Engineer: This site on RsfS, a ribosomal silencing factor from Clostridia, mixes aromatic and aliphatic side chains with acids and bases. A binder has to cover greasy surface while accommodating the charges beside it.

The target is: MDMKQFDDAVMAVAKKLDEKKARDIVLLDVSKATILAETFIICSGTSPNQVRMLADETERTMAEQGIFKKRLEGYREGRWVVVDFGDVLVHIFHREEREFYDIERLWKNEGNYLNYIGEQPAEN

The starting minibinder, 67 residues long, is: PSIEEILKELQEMIKEAEKNPDSDYLIPIRVLFIRLKAMAEEPKEGDEERIRKIAEPVREWLEEVLQ

Modelled complex:
């Protein structure tokens, strides 16, 4: 399933986001394309409240890994929240803003990403 | 305004906004500006309209930051 391997902390955040019902979780290795970060995590929420909750869970999950945020932007409005951990930027969009800005288009296409699908339920 | 004029205005506003590193939205602004420049350098069909649409909220964020 995985074409690209990411750090354990990145994978832990992706798993938590999936558990909290974030949609369309994408992990991007941007280290060759921009100085902004090494990794982007991008996902969507269905409401500003969910976007803010996903940001809270992201921060908590990283803190459990000993990684503390440097900045939190856009939180109050809940439309595009960025949780900045330095080497990792977590982008949590309200769905409409994600479709409108389409930021991943710039960096996706070079074998540098993973669409996180989460664990399948046990086959019953 | 032309795409070049839009990008020049945004770049100048970004320079001013970065003088206050505690401003909100700086990361989204930087990310979107990088995307807008890339689209302008290698435009695809419909990209001019898309640039104009994306530039609107970027400019609004910058105006808010600069007030």
């Amino acid at each position: 399933m995985d074409m690209k391997q990411f750090d354990d902390a990145v994978m832990a955040v992706a798993k938590k986001l999936d558990e909290k019902k974030a949609r369309d979780i994408v992990l991007l290795d941007v280290s060759k394309a921009t100085i902004l970060a090494e990794t982007f995590i991008i996902c969507s929420g269905t409401s500003p409240n969910q976007v803010r909750m996903l940001a809270d869970e992201t921060e908590r999950t990283m803190a459990e890994q000993g990684i503390f945020k440097k900045r939190l932007e856009g939180y109050r409005e809940g439309r595009w929240v960025v949780v900045d951990f330095g080497d990792v930027l977590v982008h949590i969009f309200h769905r409409e803003e994600r479709e409108f800005y389409d930021i991943e288009r710039l960096w996706k296409n070079e074998g540098n990403y993973l669409n996180y699908i989460g664990e399948q339920p046990a086959e019953n | 305004p032309s795409i070049e004029e839009i990008l020049k205005e945004l770049q100048e506003m970004i320079k001013e906004a970065e003088k206050n590193p505690d401003s909100d939205y700086l990361i989204p602004i930087r990310v979107l500006f990088i995307r807008l420049k890339a689209m302008a350098e290698e435009p695809k069909e419909g990209d001019e309209e898309r640039i104009r649409k994306i530039a609107e909220p970027v400019r609004e964020w910058l105006e808010e930051v600069l007030q």

Analyst: Every structure and binding effect here is computed, with no experimental measurement behind it. Each step compares one binder mutation with the parent, meaning the best design so far.

Engineer: Take proline 21 to tyrosine, in a loop where the backbone hydrogen-bonds to target Arg71. Is predicted binding enhanced?

Analyst: No, greatly diminished, and the variant has no reliable pose. Proline's rigid ring may hold the loop in shape for that bond.

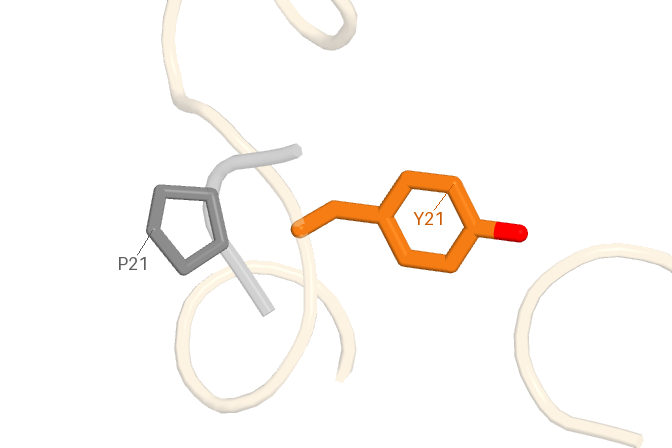
Proline 21 to tyrosine, overlaid on the parent's pose, with the old side chain gray and the new orange; target residues, elsewhere blue, are too distant to appear. The close-ups each come from a single predicted structure, whose polar contacts are dashed; only those that persist from model to model count as bonds in the text.

Engineer: Binder Ser23, in the same loop, also bonds to target Arg71 through its backbone. Is serine 23 to threonine expected to bind worse?

Analyst: No, about equally. The bond persists, apparently indifferent to the extra methyl group. Serine stays.

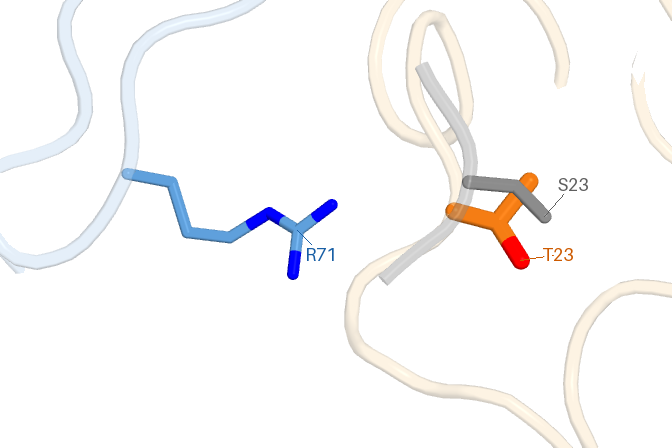
Serine 23 to threonine, beside target Arg71.

Engineer: In helix 2, the backbone of binder Leu26 bonds to target Glu73. Does leucine 26 to histidine give tighter modelled binding than the parent?

Analyst: No, it is weaker, and the pose is uncertain. Polar histidine may support this part of the helix less well than leucine.

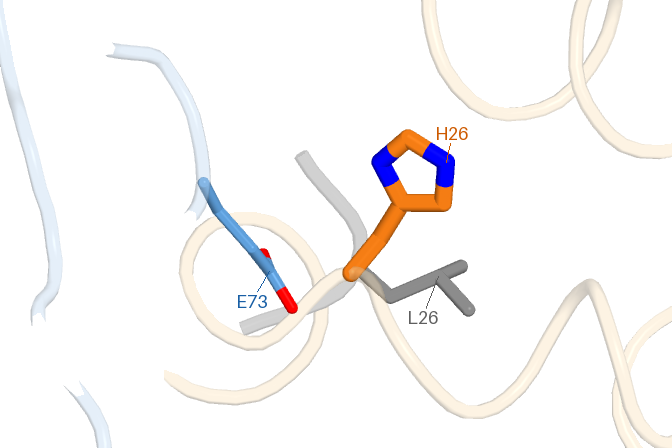
Leucine 26 to histidine, beside target Glu73.

Engineer: Further along that helix, Val31 rests against target Ile103 and Trp107. Does valine 31 to arginine enhance predicted binding?

Analyst: No, it falls sharply, and no dependable pose emerges. A long, charged side chain probably cannot settle into that hydrophobic patch.

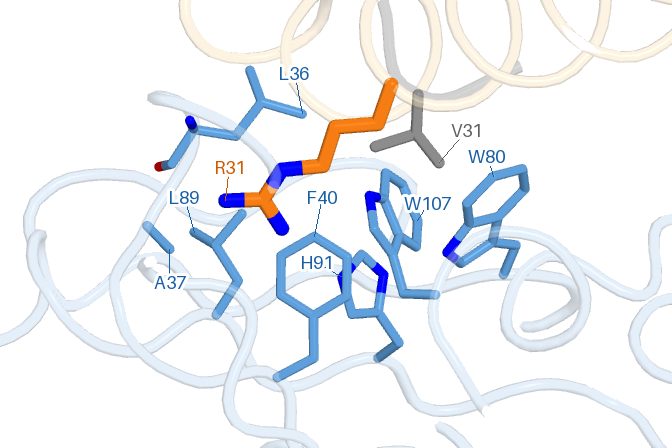
Valine 31 to arginine, overlaid on the parent's pose near target Phe40, His91 and Trp107.

Engineer: Binder Arg35, also in helix 2, hydrogen-bonds to the target backbone at Tyr101 and Asp102 and lies near target Arg105. Is arginine 35 to glutamine predicted to bind worse?

Analyst: No, far better, so this becomes the parent. Glutamine keeps the bond to Tyr101 and packs against target Leu106. A neutral amide likely removes the repulsion from Arg105 while still donating a hydrogen bond.

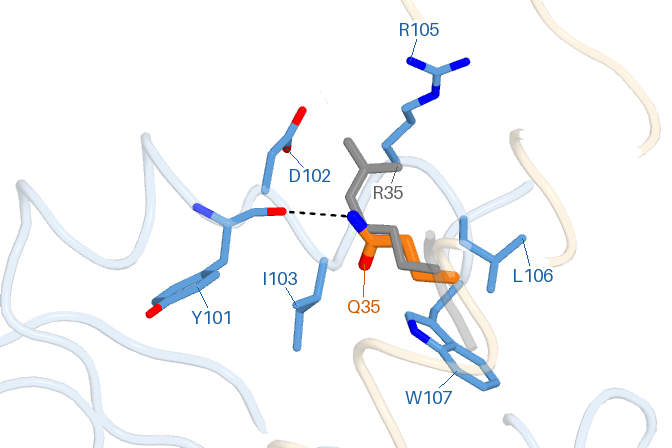
Arginine 35 to glutamine, with target Tyr101, Asp102, Arg105 and Leu106.

Engineer: Back at the contact with target Ile103 and Trp107, does valine 31 to phenylalanine tighten computed binding?

Analyst: No, it is much weaker. The ring touches both and reaches target Leu36, Phe40 and His91, but binder Arg30 loses its contact with Leu36, and binder Lys44 is no longer near target Arg105. The added bulk may shift the whole binder.

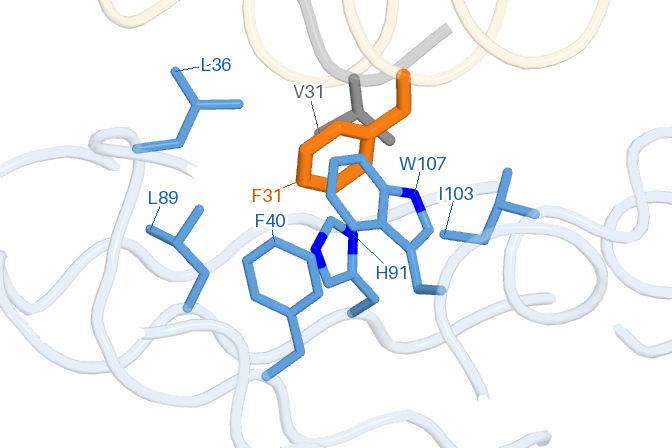
Valine 31 to phenylalanine, among target Leu36, Phe40, His91, Ile103 and Trp107.

Engineer: In helix 3, binder Ile54 lies against target Tyr101. Is predicted binding enhanced by isoleucine 54 to phenylalanine?

Analyst: No, severely diminished, with no trustworthy placement. The rigid ring may not fit the space that isoleucine fills.

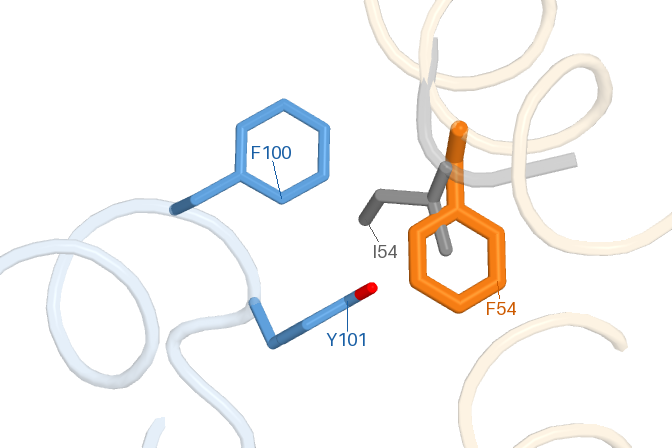
Isoleucine 54 to phenylalanine, overlaid on the parent's pose by target Phe100 and Tyr101.

Engineer: In the binder's loop, Tyr25 makes a backbone hydrogen bond to target Glu73. Should we expect tyrosine 25 to leucine to bind worse?

Analyst: No, the prediction is about equal. Leucine makes the same bond, suggesting that the aromatic ring is dispensable here. The parent keeps tyrosine.

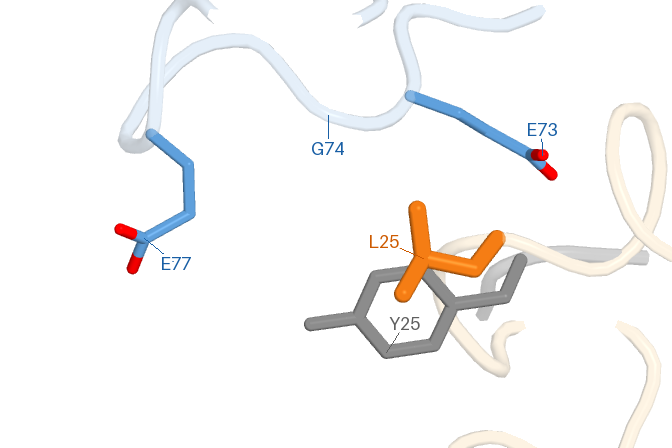
Tyrosine 25 to leucine, with target Glu73, Gly74 and Glu77.

Engineer: The parent's Gln35 bonds to target Tyr101 and touches target Leu106. Does glutamine 35 to tryptophan bind more tightly in the model?

Analyst: No, far more weakly, and its placement is unresolved. The indole is probably too large to reproduce the amide's hydrogen bond.

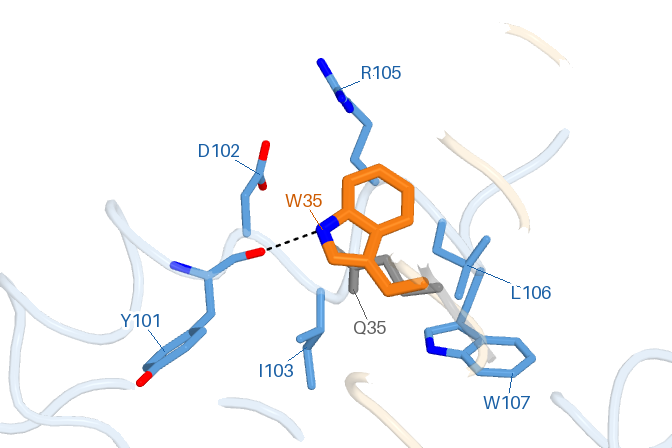
Glutamine 35 to tryptophan, near target Tyr101, Arg105 and Leu106.

Engineer: Binder Ile27, in helix 2, nestles against target Glu73, Val82, Asp84 and Leu89, and its backbone bonds to Glu73. Does isoleucine 27 to glutamate enhance computed binding?

Analyst: No, it drops steeply, leaving no credible pose. Glutamate would plausibly give up hydrophobic packing and bury a negative charge beside two acids.

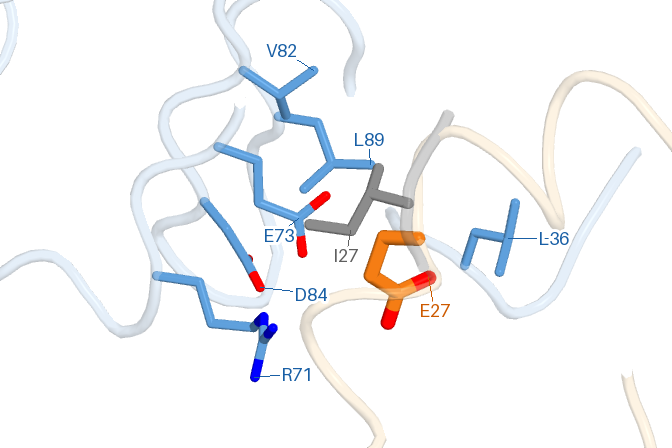
Isoleucine 27 to glutamate, overlaid on the parent's pose among target Glu73, Val82, Asp84 and Leu89.

Engineer: In helix 3, binder Arg50 sits near the like charge of target Arg105. Is arginine 50 to lysine predicted to bind worse?

Analyst: No, better, and the mutation is carried forward. Lysine is still near Arg105 but forms a salt bridge with target Asp102, which likely accounts for the gain.

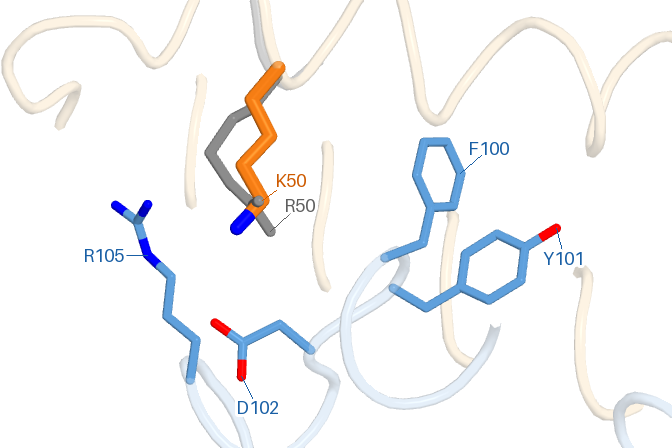
Arginine 50 to lysine, with target Asp102 and Arg105.

Engineer: On the same helix, Lys53 leans on target Phe100. Does lysine 53 to tyrosine give tighter modelled binding?

Analyst: No, much weaker. Tyrosine still touches Phe100, while binder Tyr25 loses a hydrogen bond to target Glu77. These contacts do not readily explain so large a drop.

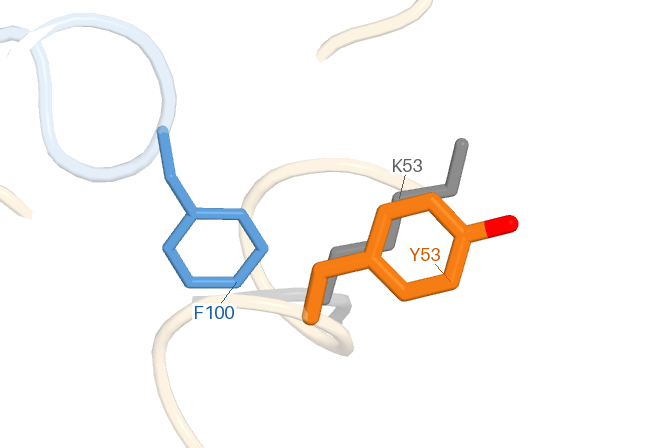
Lysine 53 to tyrosine, beside target Phe100.

Engineer: Binder Met39, in helix 2, lies against target Arg105. Is predicted binding enhanced by methionine 39 to arginine?

Analyst: No, greatly diminished, and the binder cannot be placed with confidence. A neutral contact has presumably become a repulsion between positive charges.

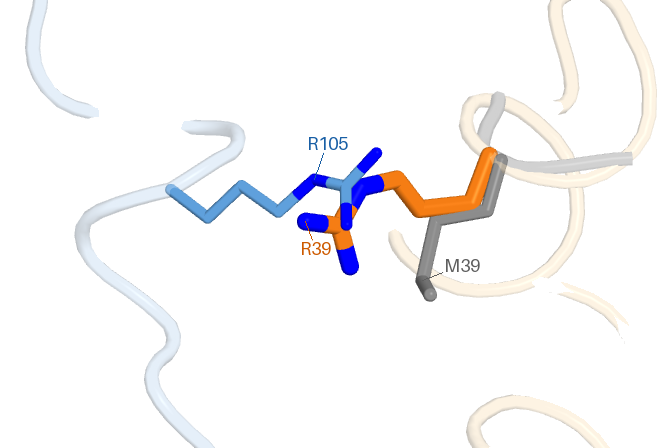
Methionine 39 to arginine, overlaid on the parent's pose by target Arg105.

Engineer: Binder Val65, in helix 3, makes no consistent contact with the target. Is valine 65 to isoleucine expected to bind worse?

Analyst: No, far better, making this the parent. Isoleucine has no consistent target contact either, so the interface offers no explanation. Better packing within the binder is one possibility.

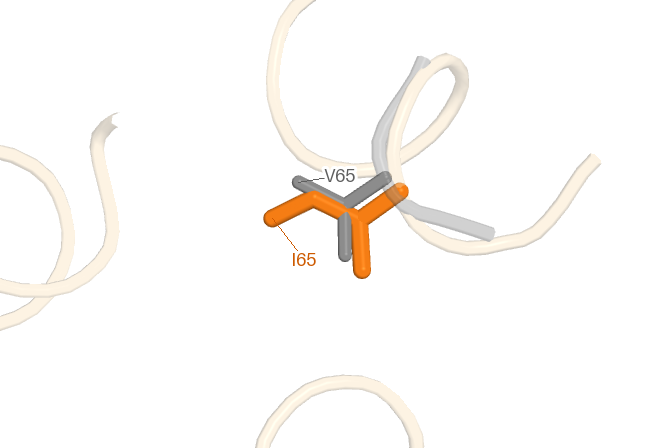
Valine 65 to isoleucine, with no target residue near enough to show.

Engineer: In helix 2, binder Ala38 only grazes target Leu106. Does alanine 38 to tyrosine tighten predicted binding?

Analyst: No, it is weaker. Tyrosine does pack against Leu106, so the contacts leave the loss unexplained.

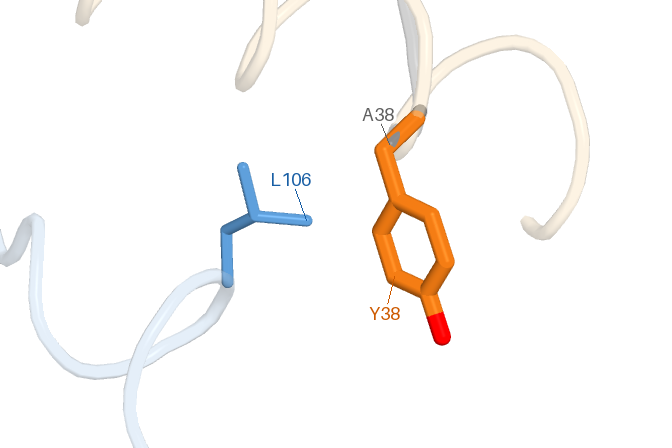
Alanine 38 to tyrosine, beside target Leu106.

Engineer: Return to binder Leu26 and its backbone bond to target Glu73. Is computed binding enhanced by leucine 26 to alanine?

Analyst: No, diminished. That bond survives, but binder Tyr25 loses its own backbone bond to Glu73, and binder Asp24 no longer lies close to that acid. Together with the histidine result, this suggests that leucine helps position the adjoining loop.

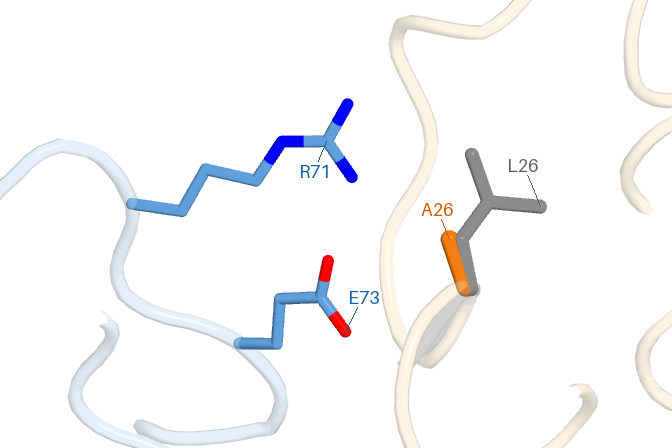
Leucine 26 to alanine, with target Arg71 and Glu73.

Engineer: And alanine 38 to glutamate, at that glancing contact with target Leu106? Is it predicted to bind worse?

Analyst: No, about equally, so alanine stays. Glutamate packs against Leu106, but as with tyrosine, more contact brings no gain. Its flexible chain may simply be easier to accommodate than a ring.

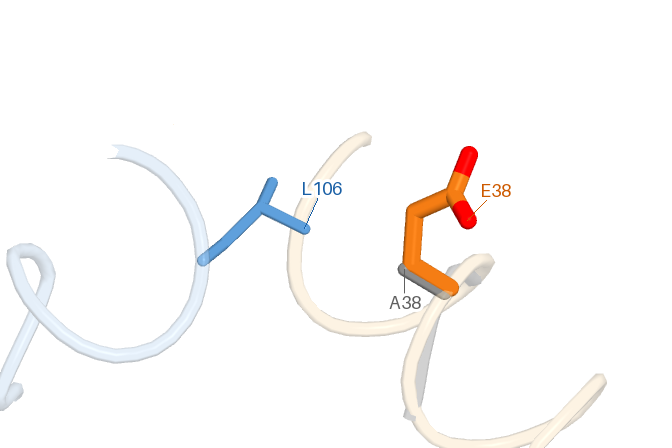
Alanine 38 to glutamate, beside target Leu106.

Engineer: Which design ranks highest overall?

Analyst: The one combining arginine 35 to glutamine, arginine 50 to lysine and valine 65 to isoleucine. It is predicted to bind far better than the start, with a confidently modelled interface.

Its sequence is: PSIEEILKELQEMIKEAEKNPDSDYLIPIRVLFIQLKAMAEEPKEGDEEKIRKIAEPVREWLEEILQ

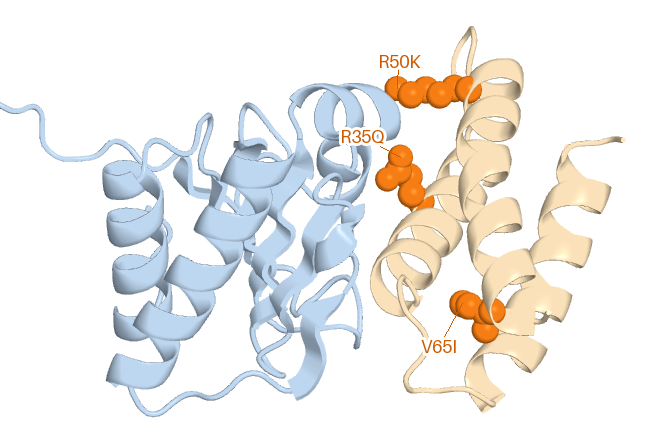
The final complex, with the target pale blue, the binder pale orange and the side chains that differ from the start as orange spheres.

Engineer: What does this target want from a binder?

Analyst: The predictions favor a loop and helix start that offer backbone hydrogen bonds to target Arg71 and Glu73. Binder Pro21 and Leu26 seem to support that shape, while threonine at 23 and leucine at 25 are tolerated.

On the hydrophobic surface, they favor aliphatic binder side chains of modest size: Ile27 against target Val82 and Leu89, Val31 against target Ile103 and Trp107, and Ile54 against target Phe100 and Tyr101. Binder Pro28, Leu32 and Trp61 cover target Trp80, though no step varies them.

Around target Arg105, the preferred binder has a neutral hydrogen-bond donor at 35, methionine at 39 and a lysine at 50 that reaches target Asp102, with binder Asp47 pairing with Arg105 itself. Isoleucine is favored at 65 despite having no steady target contact.

The predictions argue against glutamate at binder position 27, arginine at 31, 35 or 39, and large aromatic replacements at 21, 31, 35, 38, 53 and 54. Here they favor side chains that fit the available space and local charge over those that merely touch more of the target.